# Reading an antibody interface on a streptococcal carboxypeptidase

A tyrosine on a helix marks this site on the D-alanyl-D-alanine carboxypeptidase of Streptococcus, and loops from both chains of an antibody Fv gather around it. All structures and binding effects described here are computed, not measured.

Target: MAGAAFVAHSNESGMSIITVIINAEHTDTDDYARFTATNDLLNYVVYHWESKTVAKKGQDIDKSQANVLDGKSKQVSAVAKSDFNIIQKIDDDNTKHIKVSTNQIQAPVKSGDKVGTATFEDNTLVGEGYLPDQGMPSMELVAGKEVKKSFFLKVWWNHFVTFVNEKL

Starting design: VH: QVQLVQSGAEVKKPGASVKVSCKASGYTFTSDLMHWVRQAPGQGLEWMGRINPKLGIAKYAPRLQDRVTMTRDTSTSTVYMELSSLRSEDTAVYYCARFNLDYGGLDYWGQGTTVTVSS VL: DVVMTQSPLSLPVTLGQPASISCKSSQSSPIIQGYTILNWFQQRPGQSPRRLIYEVSKRDSGVPDRFSGSGSGTDFTLKISRVEAEDVGVYYCMQMVNHRLTFGQGTRLEIK

Predicted complex (target, then binder):
């Protein structure tokens, strides 16, 4: 005997919430019970969970840098392209679960060029974790400032060293 | 029965600090949040911030975040609110209020603590 | 910033008559599915605030049934079906958005 089900979607406090109510006994004459139960679940989520901003647009995460080849500077800060938000239990500290991956970038580098990705790797997941076709929350990292090409002699010397290493 | 008992009235000079206490009883201290709300004479209610007693983590109203600190002591079931660099406009009654995580909102309030800032 | 606007700010009422207080939020959730964290408080002269209503329309324990809350989206209303002498005081609405609280300015209810 199939039970009745009720699925609802809500956005609240920066969270998108989907609730599912399954009733194995569907002889209940109180139609408002499913809406009351849905409202109670939504309130529980909003009271106990939050959207936390890990980094605002333009902020670095954990002082991360991307390496710059042939630049006046050897590194450039890797900053969030836009606000990076995660969903967590209220007041949790998930900073150590943010993993930064940066690429080596060829000078010149413009402010806003892509340099990497930050990912929220929550190994304390509740329930089944992330949906199979969804990745963990992530944010593109971009260069925080421009990096110009280094002076001519440094560039020439680098190519000379590369040439020697390839022939010998 | 839930009860929030606050420390007594304070008179302070401009530039000083004040620390108000709020002792909770009648419920599990770490199961809910504690908020601070103030009311200047003849004025409405202003939210100052809140603390999570379980984790010791606080969030503050942006207007006050550079001057307010909230702490707690789980062994005495007490929260504290400290406001520094006092100004005459900080003269108010300061309330603690419990945010009930089951029934969303401020269900129990302390008796209030009058803080007067005068030169 | 969320702003809660109450009207009227002063409400003289004849004993035994109904009263109605409006609260409007400057922002609502982009999607509303029949829930809002909205409280109503009563502050009698010389006393701490007391919660009357939570979750828009639910009465707190010990609150008389002459108090009722309603509304959705940005518009909320507190009604008193028959005002009694003990209802004198200031009434505040409060909304929570992302764990921050915002109060209305208050409505002073007085007996004519």
């Amino acid at each position: 005997m199939a039970g009745a089900a009720f699925v609802a979607h809500s956005n609240e406090s920066g969270m998108s919430i989907i609730t599912v109510i399954i009733n194995a006994e569907h002889t209940d004459t109180d139609d408002y019970a499913r809406f009351t139960a849905t409202n109670d679940l939504l309130n529980y989520v909003v009271y106990h969970w939050e959207s936390k901003t890990v980094a605002k647009k333009g902020q670095d995460i954990d002082k991360s840098q991307a390496n710059v080849l042939d630049g006046k500077s050897k590194q450039v800060s890797a900053v969030a392209k836009s606000d990076f938000n995660i969903i967590q239990k209220i007041d949790d500290d998930n900073t150590k679960h943010i993993k930064v991956s940066t690429n080596q970038i060829q000078a010149p580098v413009k402010s806003g060029d892509k340099v990497g990705t930050a990912t929220f790797e929550d190994n304390t997941l509740v329930g089944e974790g992330y949906l199979p076709d969804q990745g963990m929350p992530s944010m593109e990292l971009v260069a925080g400032k421009e990096v110009k090409k280094s002076f001519f002699l440094k560039v020439w010397w680098n190519h000379f060293v590369t040439f020697v290493n390839e022939k010998l | 029965q839930v009860q929030l008992v606050q420390s007594g009235a304070e008179v302070k000079k401009p530039g000083a600090s004040v620390k108000v206490s709020c002792k909770a009883s009648g419920y599990t201290f770490t199961s809910d949040l504690m908020h601070w709300v103030r009311q200047a004479p003849g004025q409405g209610l202003e939210w100052m911030g809140r603390i999570n007693p379980k984790l010791g983590i606080a969030k503050y109203a942006p207007r006050l975040q550079d001057r307010v600190t909230m702490t707690r002591d789980t062994s005495t079931s007490t929260v504290y609110m400290e406001l520094s660099s006092l100004r005459s406009e900080d003269t108010a009654v300061y309330y603690c209020a419990r945010f009930n995580l089951d029934y969303g909102g401020l269900d129990y309030w302390g008796q209030g603590t009058t803080v007067t800032v005068s030169s | 910033d969320v702003v809660m606007t109450q009207s009227p700010l002063s409400l003289p009422v004849t004993l035994g008559q109904p009263a109605s207080i409006s609260c409007k939020s400057s922002q609502s959730s982009p999607i509303i599915q029949g829930y809002t964290i909205l409280n109503w408080f009563q502050q009698r002269p010389g006393q701490s605030p007391r919660r009357l209503i939570y979750e828009v329309s639910k009465r707190d324990s010990g609150v008389p049934d002459r108090f009722s809350g309603s509304g959705s989206g940005t518009d909320f209303t507190l009604k008193i079906s028959r005002v009694e002498a003990e209802d004198v005081g200031v009434y505040y609405c409060m909304q929570m958005v992302n764990h921050r609280l915002t109060f209305g300015q208050g409505t002073r209810l007085e007996i004519k």

Binder residues carry HC (heavy chain) or LC (light chain), and unprefixed residues belong to the target. Numbering runs sequentially along each chain, following no antibody scheme.

## Variant 1

HC leucine 101 to tryptophan comes with LC histidine 99 to tyrosine. The leucine, in CDR-H3, rests against Tyr47 and His48. The histidine, in CDR-L3, contacts Tyr47 and Ile90 and hydrogen-bonds to the Val46 and Trp49 backbones.

This variant is predicted to engage the target less strongly than the starting design. No reliable pose emerges, but the larger rings may crowd the site.

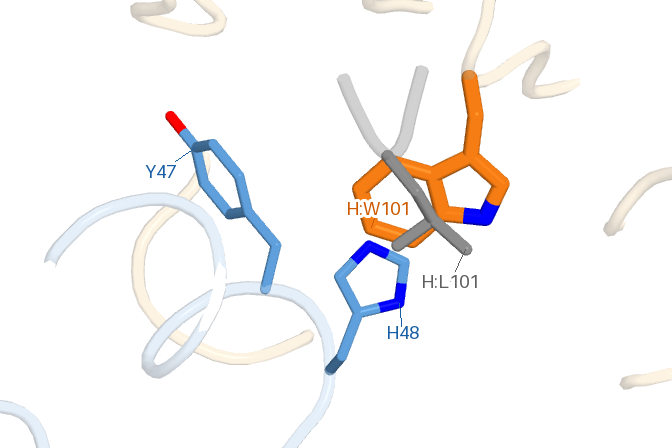
HC leucine 101 to tryptophan, with the old side chain gray, the new one orange, and target Tyr47 and His48 blue. These views use one predicted model apiece and draw its polar contacts as dashes; the text counts only contacts that most of the models share.

## Variant 2

HC glycine 104 to alanine (CDR-H3) accompanies LC lysine 58 to arginine (CDR-L2). The originals graze Tyr47 and Asp40, respectively.

Modelled association is disfavored relative to the start. Without a dependable pose, contacts cannot explain why.

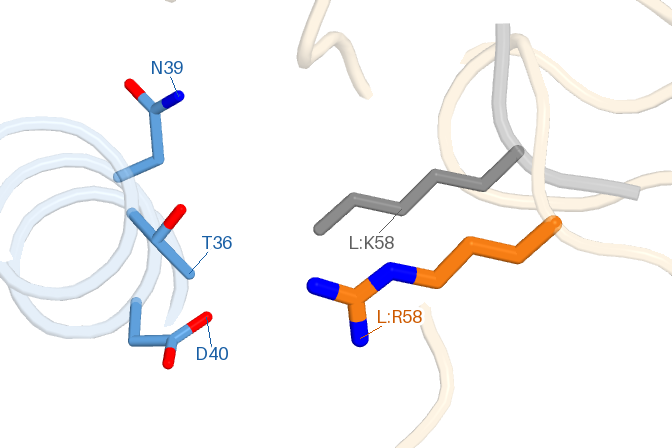
LC lysine 58 to arginine, with target Thr36, Asn39 and Asp40.

## Variant 3

CDR-L1 takes LC glycine 34 to aspartate and LC tyrosine 35 to arginine. The glycine has no lasting contact, while the tyrosine lies against Glu12, Leu42 and Asn43.

The pair is expected to raise affinity and is carried forward. LC Asp34 brushes Glu12 and Ser13. LC Arg35 contacts Leu42, hydrogen-bonds to Asn39 and Asn43, and bonds through its backbone to Glu12. A long, positive side chain plausibly suits this polar, acidic patch, though either substitution could contribute.

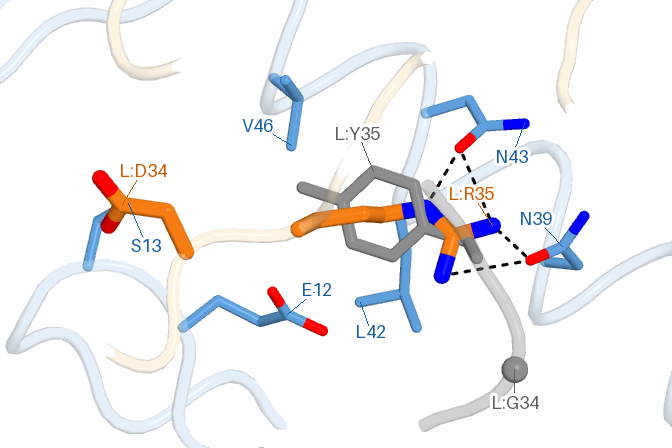
LC glycine 34 to aspartate and tyrosine 35 to arginine, overlaid on the new pose near target Glu12, Asn39 and Asn43.

## Variant 4

HC leucine 33 to isoleucine alters a CDR-H1 contact with Ile90, and LC methionine 96 to valine alters a CDR-L3 contact with Tyr47.

In a word, the prediction against variant 3 is worse. The pose is uncertain; branching near the backbone may spoil the fit.

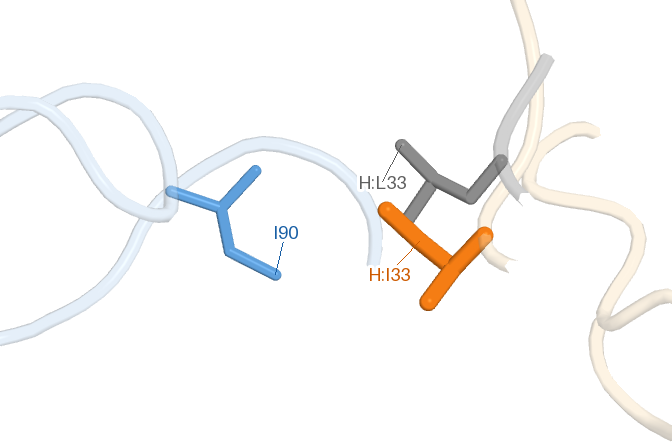
HC leucine 33 to isoleucine, with target Ile90.

## Variant 5

Here LC glutamate 55 to aspartate and LC asparagine 98 to serine are examined. The glutamate, in CDR-L2, hydrogen-bonds to Asn43 and Tyr47, and the asparagine, in CDR-L3, to the Ser51 backbone.

Predicted binding is enhanced, making this the best design so far. LC Asp55 bonds to Asn39 and Asn43, despite the like charge of nearby Asp40, while LC Ser98 only skims Ser13. The shorter acid may fit the helix's two asparagines better.

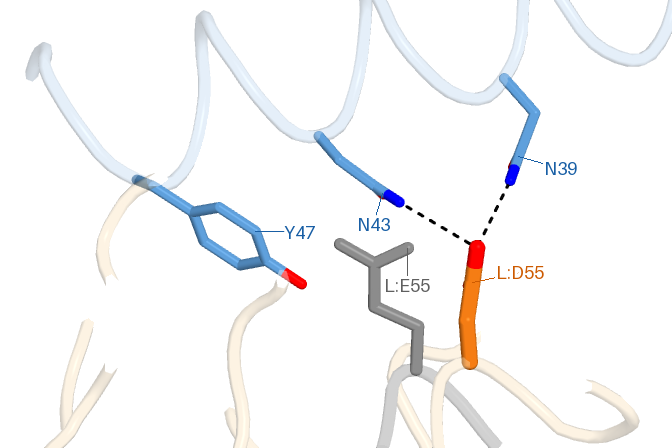
LC glutamate 55 to aspartate, with target Asn39, Asn43 and Tyr47.

## Variant 6

HC arginine 50 to proline joins LC serine 98 to arginine. The original arginine, in CDR-H2, forms a salt bridge with Asp91; the serine lightly touches Ser13.

This variant is predicted to engage far less strongly than variant 5 and has no trustworthy pose. Proline cannot keep the salt bridge and may distort the backbone, although the LC substitution could also matter.

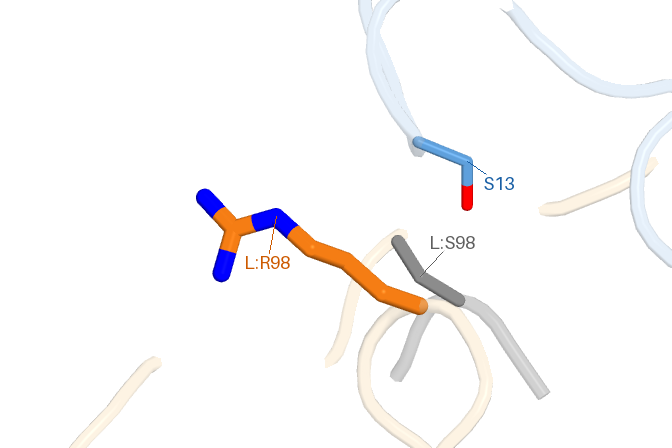
LC serine 98 to arginine, overlaid on the earlier pose beside target Ser13.

## Variant 7

LC serine 98 to asparagine, alone, restores the starting residue where serine skims Ser13.

Modelled association is favored over variant 5, so this becomes the best design so far. LC Asn98 hydrogen-bonds with Ser13 and the Ser51 backbone, probably helped by its longer reach. CDR-L1 also gains contacts with Ser10, Asn11 and Glu12. Only LC Asp55 now separates this design from variant 3, which points to it as the useful half of variant 5.

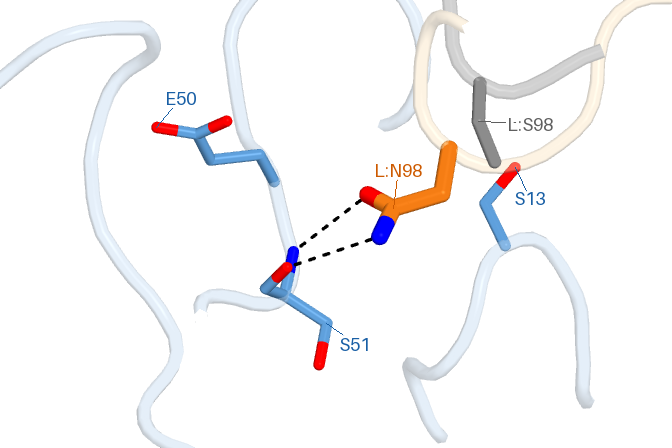
LC serine 98 to asparagine, with target Ser13, Glu50 and Ser51.

## Variant 8

HC isoleucine 57 to asparagine is paired with HC glycine 104 to glutamine. The isoleucine, in CDR-H2, leans on Asp91, and the glycine grazes Tyr47.

The pair is expected to lower affinity sharply. The binder cannot be placed reliably, so lost packing and crowding near Tyr47 remain guesses.

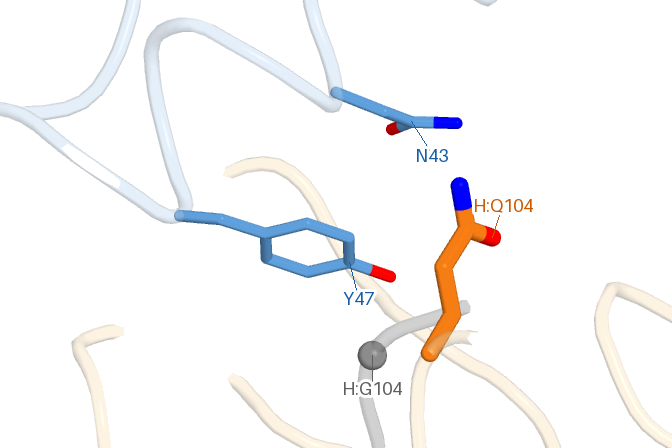
HC glycine 104 to glutamine, with target Asn43 and Tyr47.

## Variant 9

LC aspartate 34 to glycine replaces a residue that now contacts Ser10 and hydrogen-bonds to the Asn11 backbone through both side chain and backbone.

The computed verdict against variant 7 is worse. Glycine holds no steady contact, and LC Gln33 leaves Glu12. Aspartate seems to fasten the loop to this target strand.

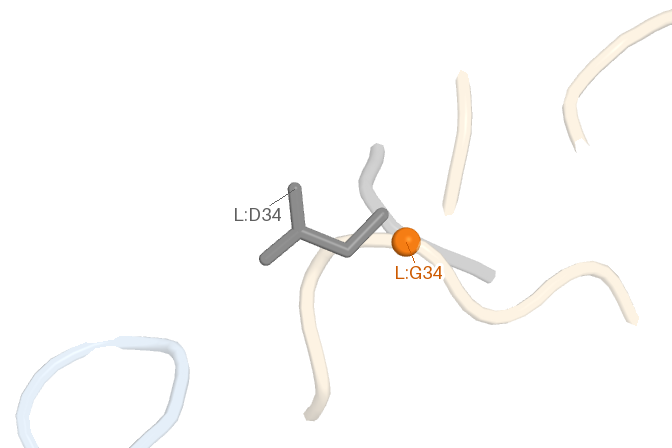
LC aspartate 34 to glycine, overlaid on the new pose, with no target residue near enough to draw.

## Variant 10

Next come HC glycine 104 to tryptophan and LC arginine 35 to asparagine. The glycine just reaches Tyr47. The arginine forms a salt bridge with Glu12, contacts Leu42 and hydrogen-bonds to Asn43.

Predicted binding is greatly diminished, with no convincing pose. Added bulk, lost charge or both could be responsible.

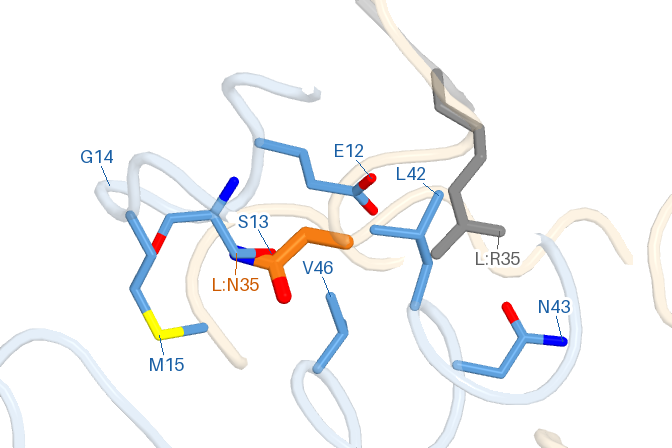
LC arginine 35 to asparagine, overlaid on the earlier pose near target Glu12, Leu42 and Asn43.

## Variant 11

LC arginine 35 to tyrosine changes the partner of Glu12, while LC methionine 96 to glutamate changes a residue lying against Val46 and Tyr47.

This variant is predicted to engage far less strongly than variant 7. LC Tyr35 still bonds to Asn43 but offers no salt bridge, LC Glu96 scarcely reaches Val46 and Tyr47, and CDR-L1 loses strand contacts. A charge probably suits that nonpolar surface poorly, though its effect is not isolated.

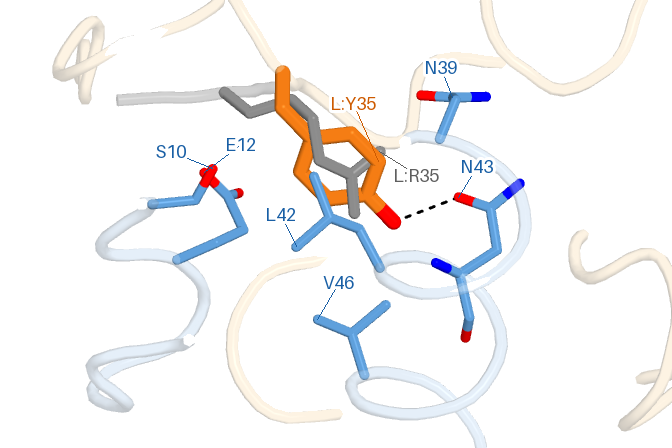
LC arginine 35 to tyrosine, with target Glu12, Leu42, Asn43 and Val46.

## Variant 12

HC tyrosine 103 to leucine changes a CDR-H3 residue in glancing contact with Tyr47.

Modelled association is disfavored relative to variant 7. The leucine's backbone gains a hydrogen bond to Tyr47, yet CDR-L1 loses contacts with Ser10, Asn11 and Glu12. The cost may therefore arise elsewhere in the interface.

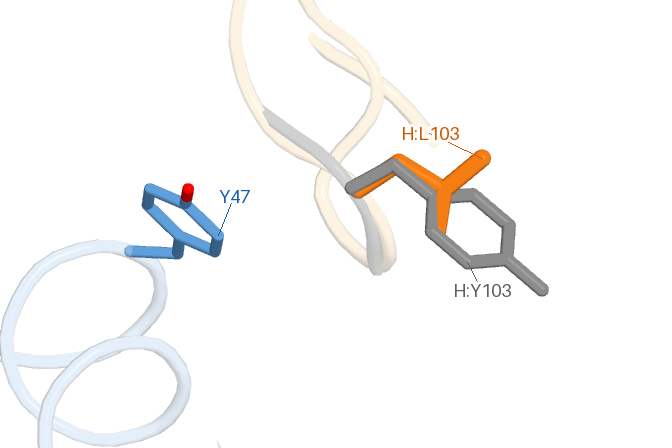
HC tyrosine 103 to leucine, with target Tyr47.

## Variant 13

HC phenylalanine 99 to glutamine comes with LC arginine 35 to tyrosine. The phenylalanine, in CDR-H3, presses on Tyr47, and the arginine pairs with Glu12.

These substitutions are expected to lower affinity. The pose shifts, HC Gln99 hardly meets Tyr47, and LC Tyr35 lies along the helix without contacting Glu12. A new bond from LC Asp55 to Tyr47 apparently cannot compensate.

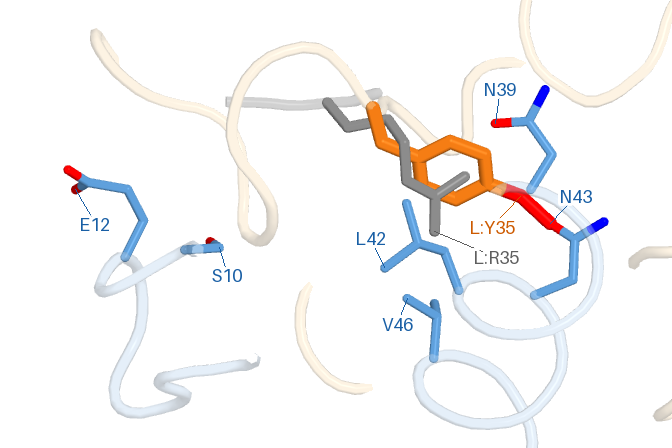
LC arginine 35 to tyrosine, with target Glu12, Asn39, Leu42 and Asn43.

## Variant 14

LC glutamine 33 to proline accompanies LC aspartate 34 to glycine. The glutamine touches Glu12 and bonds to the Ser13 backbone; the aspartate holds Ser10 and Asn11.

Summed up, the prediction is worse than for variant 7. Neither replacement keeps a stable contact. Glycine alone is already unfavorable, so proline's share is unclear.

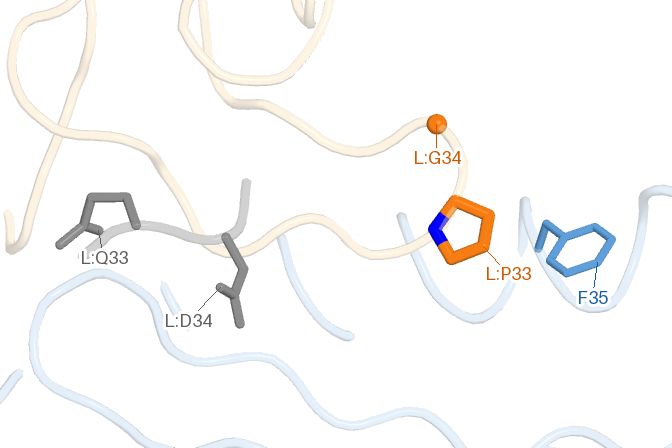
LC glutamine 33 to proline and aspartate 34 to glycine, overlaid on the new pose with target Phe35.

## Variant 15

Here HC asparagine 52 to valine joins LC aspartate 55 to serine. The asparagine, in CDR-H2, hydrogen-bonds to Asp91, and the aspartate to Asn39 and Asn43.

Predicted binding is greatly diminished. The pose is unresolved, but lost hydrogen bonds at either site are a plausible cause.

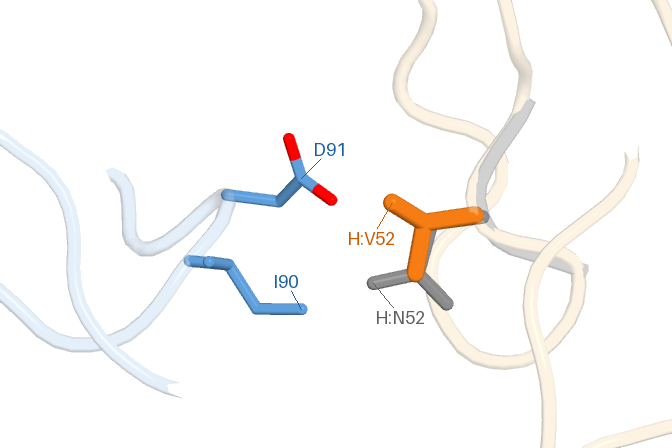
HC asparagine 52 to valine, overlaid on the earlier pose beside target Ile90 and Asp91.

## What this target wants

Variant 7 is the best overall, with far better predicted binding than the start and a moderately confident interface. It carries LC glycine 34 to aspartate, LC tyrosine 35 to arginine and LC glutamate 55 to aspartate.

Final design: VH: QVQLVQSGAEVKKPGASVKVSCKASGYTFTSDLMHWVRQAPGQGLEWMGRINPKLGIAKYAPRLQDRVTMTRDTSTSTVYMELSSLRSEDTAVYYCARFNLDYGGLDYWGQGTTVTVSS VL: DVVMTQSPLSLPVTLGQPASISCKSSQSSPIIQDRTILNWFQQRPGQSPRRLIYDVSKRDSGVPDRFSGSGSGTDFTLKISRVEAEDVGVYYCMQMVNHRLTFGQGTRLEIK

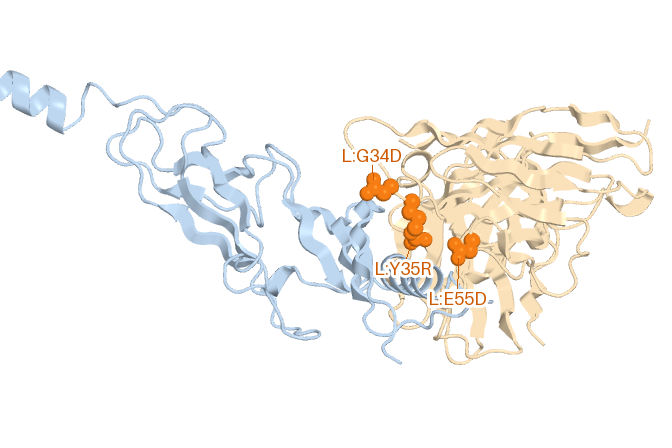
The final complex, with the target pale blue, the binder pale orange and side chains that differ from the start as orange spheres.

The predictions favor nonpolar and aromatic packing around Val46, Tyr47 and Ile90, supplied by HC Leu33, HC Phe99, HC Leu101, LC Ile37, LC Met96 and LC His99. Around that center, they favor positive partners for the target's acids: LC Arg35 for Glu12, HC Arg50 for Asp91, and HC Lys59 for Glu50 and Asp91. Short hydrogen-bonding side chains complete the rim, with LC Asp34 at Asn11, LC Asp55 at Asn39 and Asn43, LC Asn98 at Ser51, and HC Asn52 at Asp91.

Single substitutions argue against glycine at LC 34, serine at LC 98 and leucine at HC 103. Less certainly, because the substitutions come in pairs, the predictions disfavor enlarging HC Gly104, putting bulk or charge into the center, and removing salt bridges.